Q: What is the target, and where is its site?

A: It is an integrase DNA-binding domain-containing protein from Acinetobacter, possibly just one domain of it. The site spans helices, strands and loops, mixing aromatic and aliphatic side chains with several glutamates.

Q: The target sequence is: MTKQAVKITKTTLNFAERRKLKVVVDDENKVVYLFKEKNKKRWLISYEINNRGLFFKKSYLPQIIKEELPYWIETDQHHREVIDFIGQELKKIASKN

The starting minibinder, 86 residues long, is: QPLPFSESDVVVRPAFDSYKFSARTRDGDIARAEIRAPSLSLEEVPVLVPYRGRRYEARIPGDGSADLSPEQIRRVFRLMAEFAAQ

Folding the sequences together gives this model.
């Protein structure tokens, strides 16, 4: 009996877009991606979707951000917290360059 | 059967909102575990133990503290080592 522990909501999709990020769900392969809004060719992070939550799969983010990412996202709110963290860190990097 | 690493091999590192555990195994691999920091206040604290493409999900007793205790670290070591030995 499999139940998806983290439902990826429209609230979370909109939350990401407000931060110039895009959440894309591949329901067939059970993966959720995060992209920069303007760069749809390379995703920043990927998490596997299963009945316990979202589990880290891969990241192309800078090492200083990548090292902070959880292996396990337990709730939709936790997912938004991670998205917010990534958005803030990317903004910091952009402002220093 | 000797364990694939000892308790003293475990490194605990705070991260964004988690504690990350790692240990190098005798065969050169890396065992890992993670606890979400807000979960430390729970009576049962979830622990994720990923290893070699598999995942073990367990719980350890909470003690009401926001910080990891030596006993909790010891319990996470056991989970990591036992799972890695399988």
């Amino acid at each position: 009996m499999t139940k998806q522990a983290v439902k990826i909501t429209k609230t979370t999709l909109n939350f990401a877009e407000r931060r110039k990020l895009k959440v894309v769900v591949d329901d067939e392969n059970k993966v959720v991606y995060l992209f920069k809004e303007k760069n749809k060719k390379r995703w920043l992070i990927s998490y596997e979707i299963n009945n316990r939550g979202l589990f880290f799969k891969k990241s192309y983010l800078p090492q200083i951000i990548k090292e902070e990412l959880p292996y396990w996202i337990e709730t939709d709110q936790h997912h938004r917290e991670v998205i917010d963290f990534i958005g803030q860190e990317l903004k910091k990097i952009a402002s220093k360059n | 059967q000797p364990l694939p690493f000892s308790e003293s091999d475990v490194v605990v590192r705070p991260a964004f909102d988690s504690y990350k555990f790692s240990a190098r195994t005798r065969d050169g691999d890396i065992a890992r575990a993670e606890i979400r920091a807000p979960s430390l206040s729970l009576e049962e604290v979830p622990v994720l133990v990923p290893y070699r493409g598999r995942r073990y999900e367990a719980r350890i007793p909470g003690d009401g503290s926001a910080d990891l205790s030596p006993e909790q670290i010891r319990r996470v070591f056991r989970l990591m080592a036992e799972f890695a030995a399988q």

How should I read the outcomes?

A: Structures and binding effects alike are computed, and none has been tested experimentally. Each variant changes the binder and is compared with the incumbent, the best design so far.

Q: True or false: K20M, in strand 2, would cost the binder some binding.

A: The starting design has no reliable pose, so its contacts, including those of K20, are unknown. False; predicted binding is retained. Methionine leaves the placement uncertain, and the start remains the incumbent.

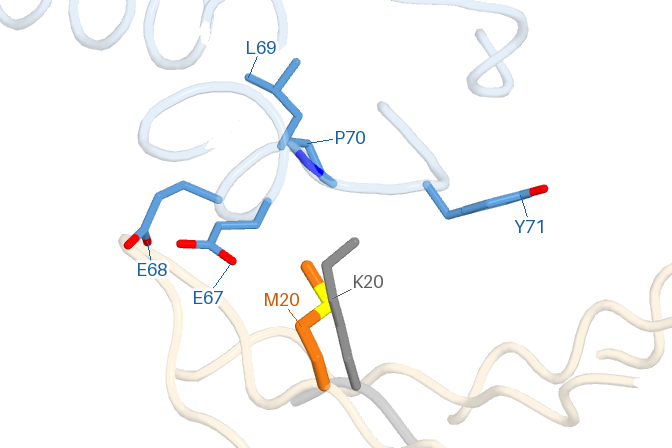
K20M is shown with the old side chain in gray, the new one in orange, and target E67, E68, L69, P70 and Y71 in blue. Dashes in these pictures mark polar contacts in a single prediction; a bond that most other predictions lack is treated as absent in the text.

Q: Does F16Y, in a loop, compromise binding?

A: No, it is predicted to match the incumbent, which stays. The added hydroxyl seems tolerated, though the pose is still unresolved.

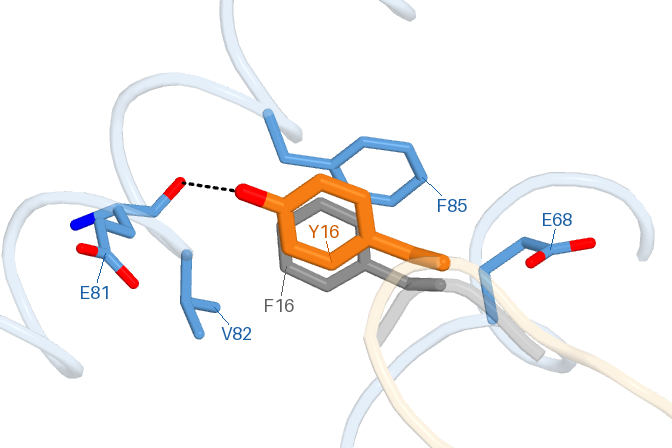
F16Y is shown with target E68, E81, V82 and F85.

Q: How would you characterise the impact of A15L, in strand 1?

A: The modelled bound state is destabilised, so the change is dropped. Leucine may be too bulky here, but no dependable contacts confirm that.

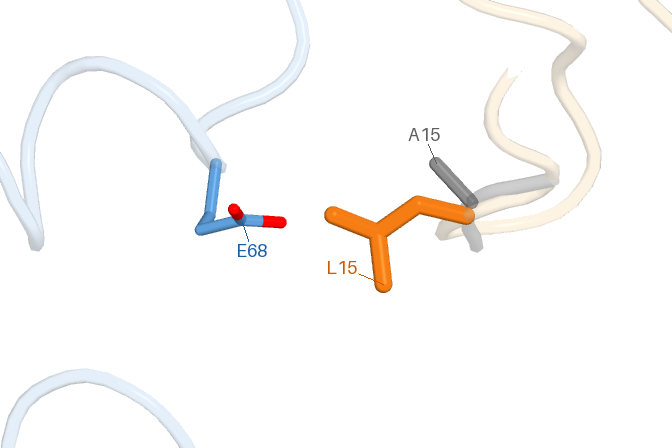
A15L is shown near target E68, with the old binder laid onto the new pose.

Q: True or false: A15G would cost some binding.

A: False; binding is expected to hold, still without a settled pose. That fits a preference for small residues here. Alanine stays.

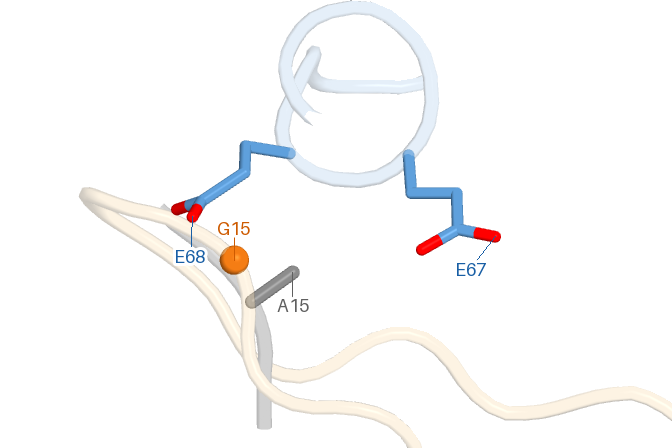
A15G is shown with target E67 and E68.

Q: Does Y56R, in strand 5, compromise binding?

A: No, the prediction matches the incumbent's. Trading a ring for a positive charge leaves the docking unclear and is not carried forward.

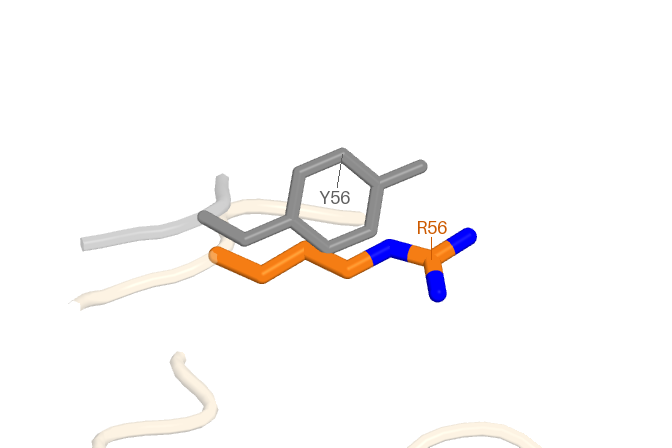
Y56R is shown with no target residue close enough to draw.

Q: What does S39G, in helix 1, do to the bound state?

A: Its computed stability is about the same, and its geometry remains uncertain. The serine hydroxyl appears dispensable, but the incumbent stays.

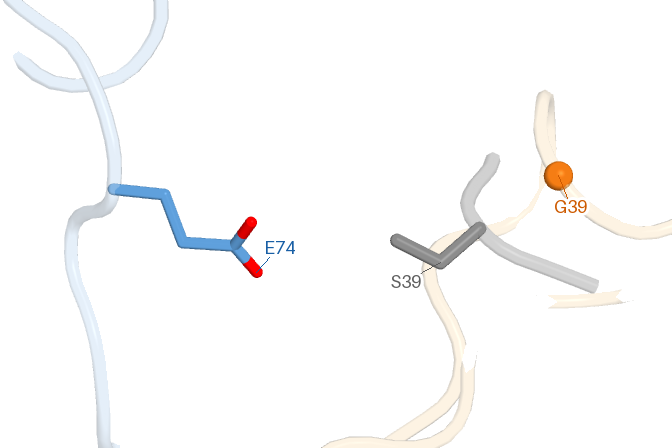
S39G is shown with target E74.

Q: True or false: R36Q, in strand 3, would cost some binding.

A: True, predicted binding weakens, so arginine stays. Its charge could matter, but there is no trustworthy pose to explain the loss.

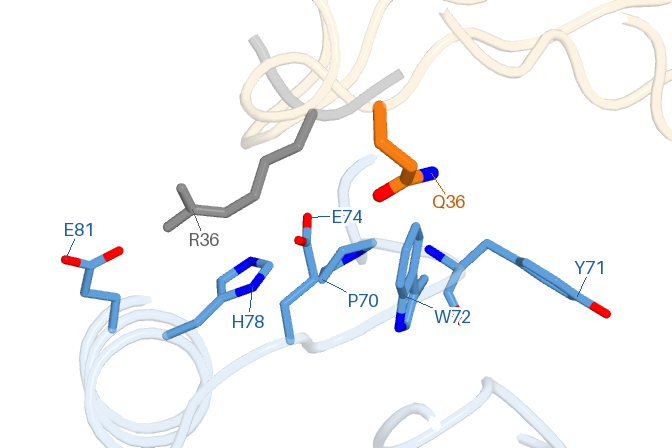
R36Q is shown with target P70, Y71, W72, E74, H78 and E81.

Q: Does F16A, back in the loop, compromise binding?

A: Yes, it is predicted to, and it is dropped. Contacts remain unknown, but since tyrosine is tolerated, losing the ring is a plausible cause.

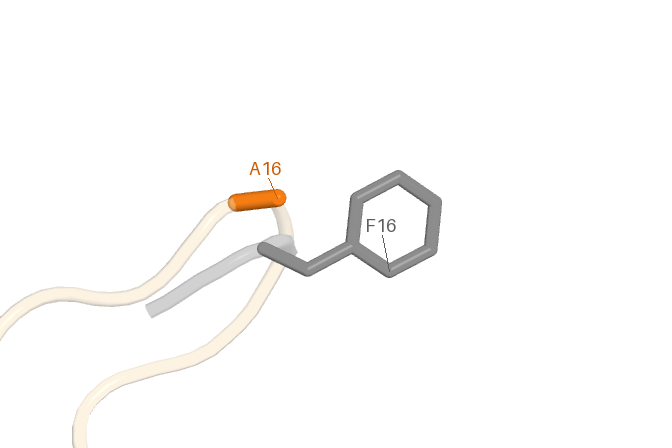
F16A is shown with the old binder laid onto the new pose and no target residue within drawing range.

Q: How would you characterise the impact of E34F, in strand 3?

A: The modelled bound state is about as stable as before. Replacing the acid with a ring yields no clear pose, and glutamate stays.

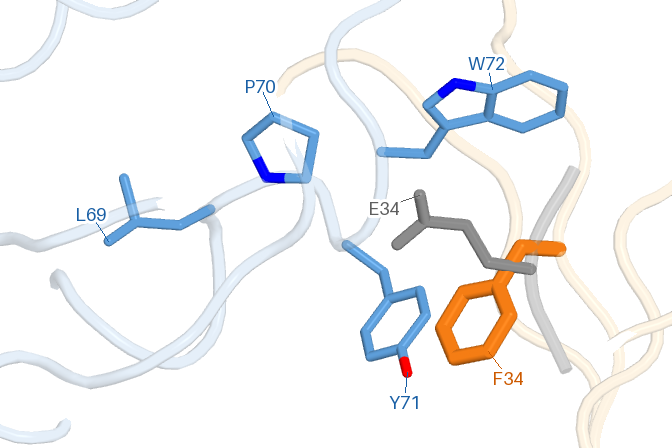
E34F is shown with target L69, P70, Y71 and W72.

Q: True or false: E34K would cost some binding.

A: True, a loss is predicted, and the start is still the incumbent. Since phenylalanine is tolerated, gaining a positive charge may matter more than losing the acid, though the pose is too uncertain to say.

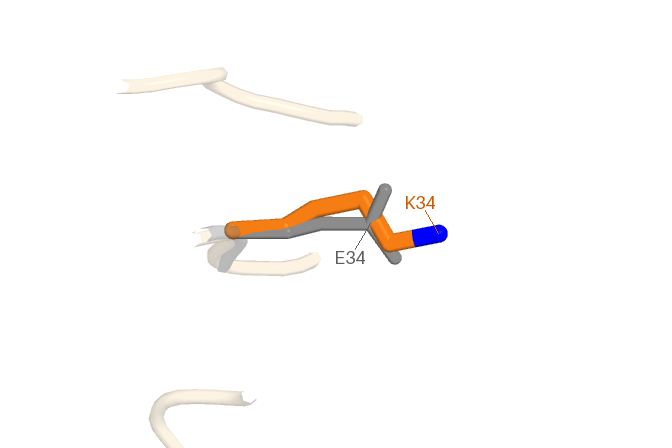
E34K is shown with the old binder laid onto the new pose and no target residue near enough to draw.

Q: Does E57I, in strand 5, compromise binding?

A: No, it is a large predicted improvement and becomes the incumbent. The binder now has a defined pose, with I57 against target R52 and W72. A branched hydrocarbon probably suits the tryptophan ring and arginine's aliphatic stem better than a carboxylate, which is costly to strip of water.

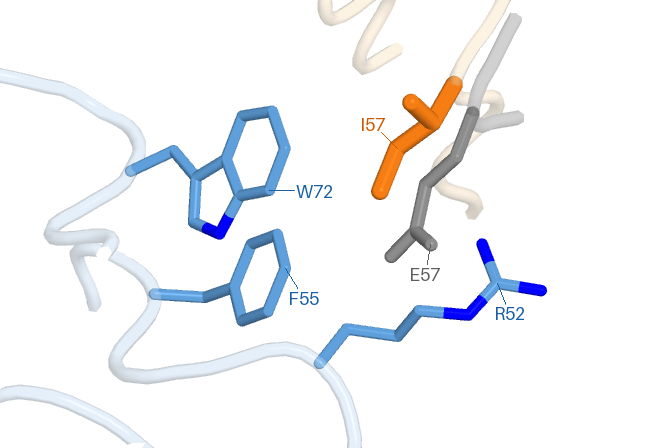
E57I is shown with target R52, F55 and W72.

Q: What does binder F16 touch now, and how does F16L affect the bound state?

A: F16 rests against target E81, V82 and F85 and makes a backbone hydrogen bond to target E68. With leucine, the modelled bound state is greatly destabilised and the pose becomes unreliable, so F16 stays. Together with the tyrosine and alanine variants, this suggests that the helical patch needs a broad, flat ring, and that hydrophobicity alone is not enough.

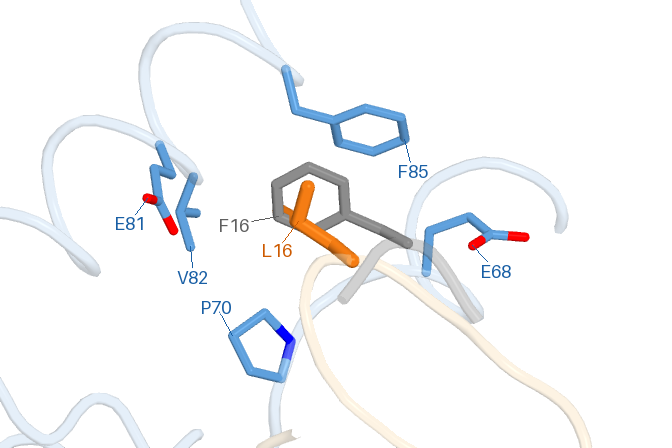
F16L is shown with target E68, P70, E81, V82 and F85.

Q: True or false: A37K in helix 1, together with E43P in a loop, would cost some binding.

A: Neither old residue touches the target consistently. False; the binder gains predicted binding, and both changes join the incumbent. The new residues make no lasting contact either, and binder F16 loses its packing against target E81, so contacts do not explain the gain. Proline might stiffen the loop, or a more positive binder might suit the site's glutamates, but neither change can be credited alone.

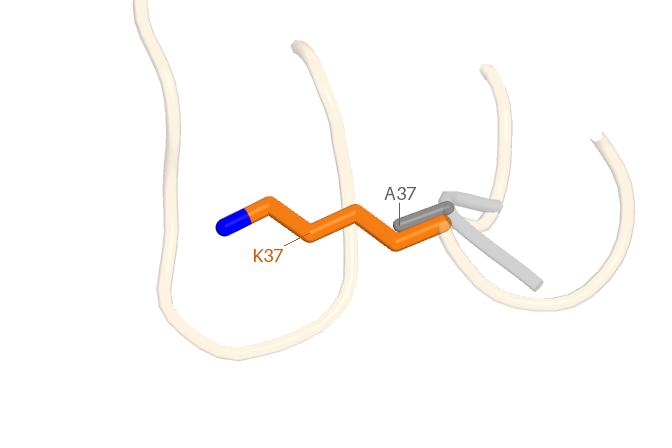
A37K is shown with no target residue close enough to draw.

Q: Does P50M, in strand 4, compromise binding?

A: P50 only grazes target Y71. No, the change is a predicted improvement and is carried forward. M50 packs against that tyrosine, probably because its longer, flexible side chain can reach across the ring.

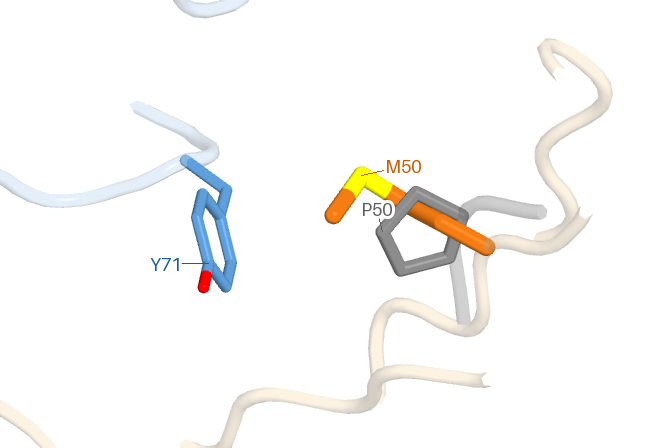
P50M is shown with target Y71.

Q: How would you characterise the impact of R36H, in strand 3?

A: R36 packs against and hydrogen-bonds to target H78, and forms a salt bridge with target E81. With histidine, computed stability is essentially unaltered, so the incumbent stays. H36 still lies against H78 and hydrogen-bonds to E81. Elsewhere, binder R13 gains a salt bridge to target E68, and binder S39 a hydrogen bond to target E74. These may offset the lost arginine contacts in a way that glutamine, in the starting design, perhaps cannot.

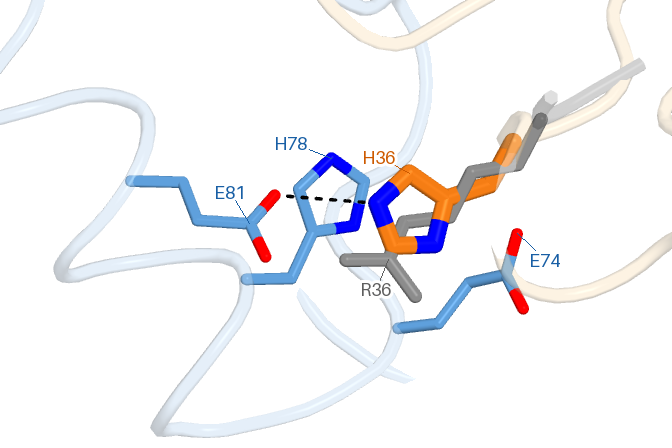
R36H is shown with target E74, H78 and E81.

Q: True or false: D17I in a loop, together with K20R in strand 2, would cost some binding.

A: D17 hydrogen-bonds to target H78, while K20 hydrogen-bonds to the backbone of target L69 and leans on Y71. True, predicted binding falls, and both changes are dropped.

I17 packs against target H78 and E81. R20 keeps lysine's contacts and adds a hydrogen bond to the backbone of target E67. Binder R32 also gains a hydrogen bond to target Y71, and binder R36 gains packing on target E74. Losing aspartate's hydrogen bond in these polar surroundings may outweigh the additions, but the two changes cannot be separated.

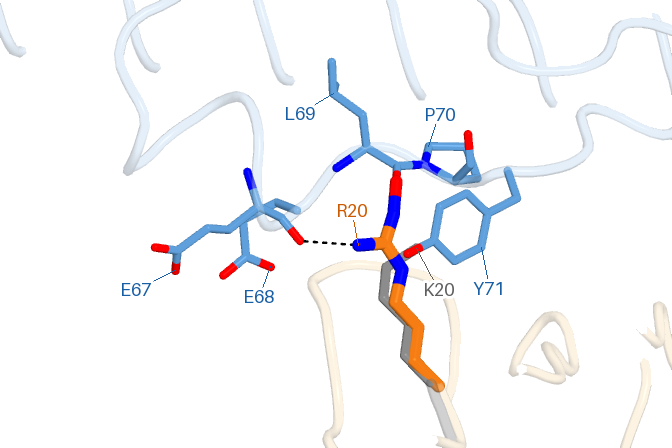
K20R is shown with target E67, E68, L69, P70 and Y71.

Q: Does L42R in a loop, together with M50V in strand 4, compromise binding?

A: L42 has no persistent target contact, and M50 lies against target Y71. Yes, the pair is predicted to compromise binding and is not kept. R42 forms a salt bridge with target E74, but V50 loses steady contact with the target. Valine may, like proline, be too short to cover Y71, although the arginine could also contribute to the loss.

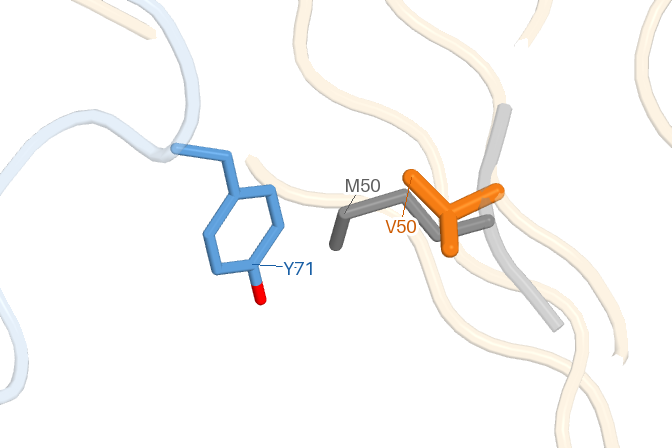
M50V is shown with target Y71.

Q: Which design is best overall?

A: The one carrying A37K, E43P, P50M and E57I. It has a confidently modelled interface and is predicted to bind far better than the start. Its sequence is: QPLPFSESDVVVRPAFDSYKFSARTRDGDIARAEIRKPSLSLPEVPVLVMYRGRRYIARIPGDGSADLSPEQIRRVFRLMAEFAAQ

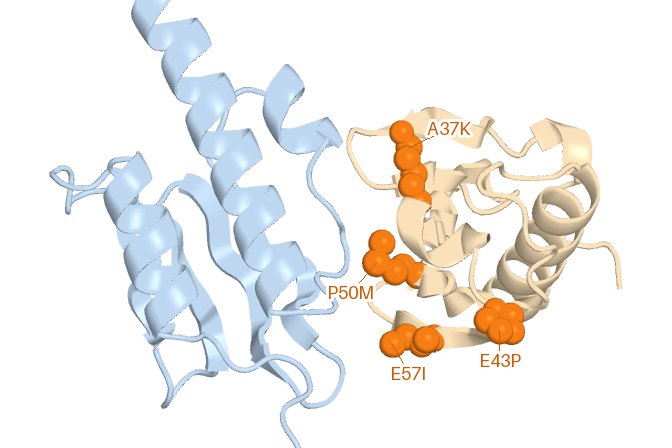
The final complex is shown with the target in pale blue, the binder in pale orange, and the side chains that differ from the start as orange spheres.

Q: What does this target want from a binder?

A: The predictions favor nonpolar strand residues covering the target's aromatic patch. Binder I57 meets target R52 and W72, and the long M50 reaches target Y71. Binder P46 on target W72 and binder L48 on target F55, Y71 and W72 extend that surface, though neither is varied. The predictions also favor an aromatic ring at binder position 16, against target V82 and F85, with a small residue at 15.

Polar contacts complete the modelled interface. Binder D17 and R36 engage target H78, and binder R36 and R55 pair with target E81 and E48 respectively. Binder R13, K20 and E34 hydrogen-bond to the target's backbone. Histidine can also serve at 36, and K37 with P43 is favored as a pair despite making no steady contact.

The predictions argue against leucine at binder position 15, alanine or leucine at 16, lysine at 34 and glutamine at 36. They also caution against giving up the hydrogen bond at 17 or the reach at 50 in exchange for new contacts, though both cautions rest on paired changes.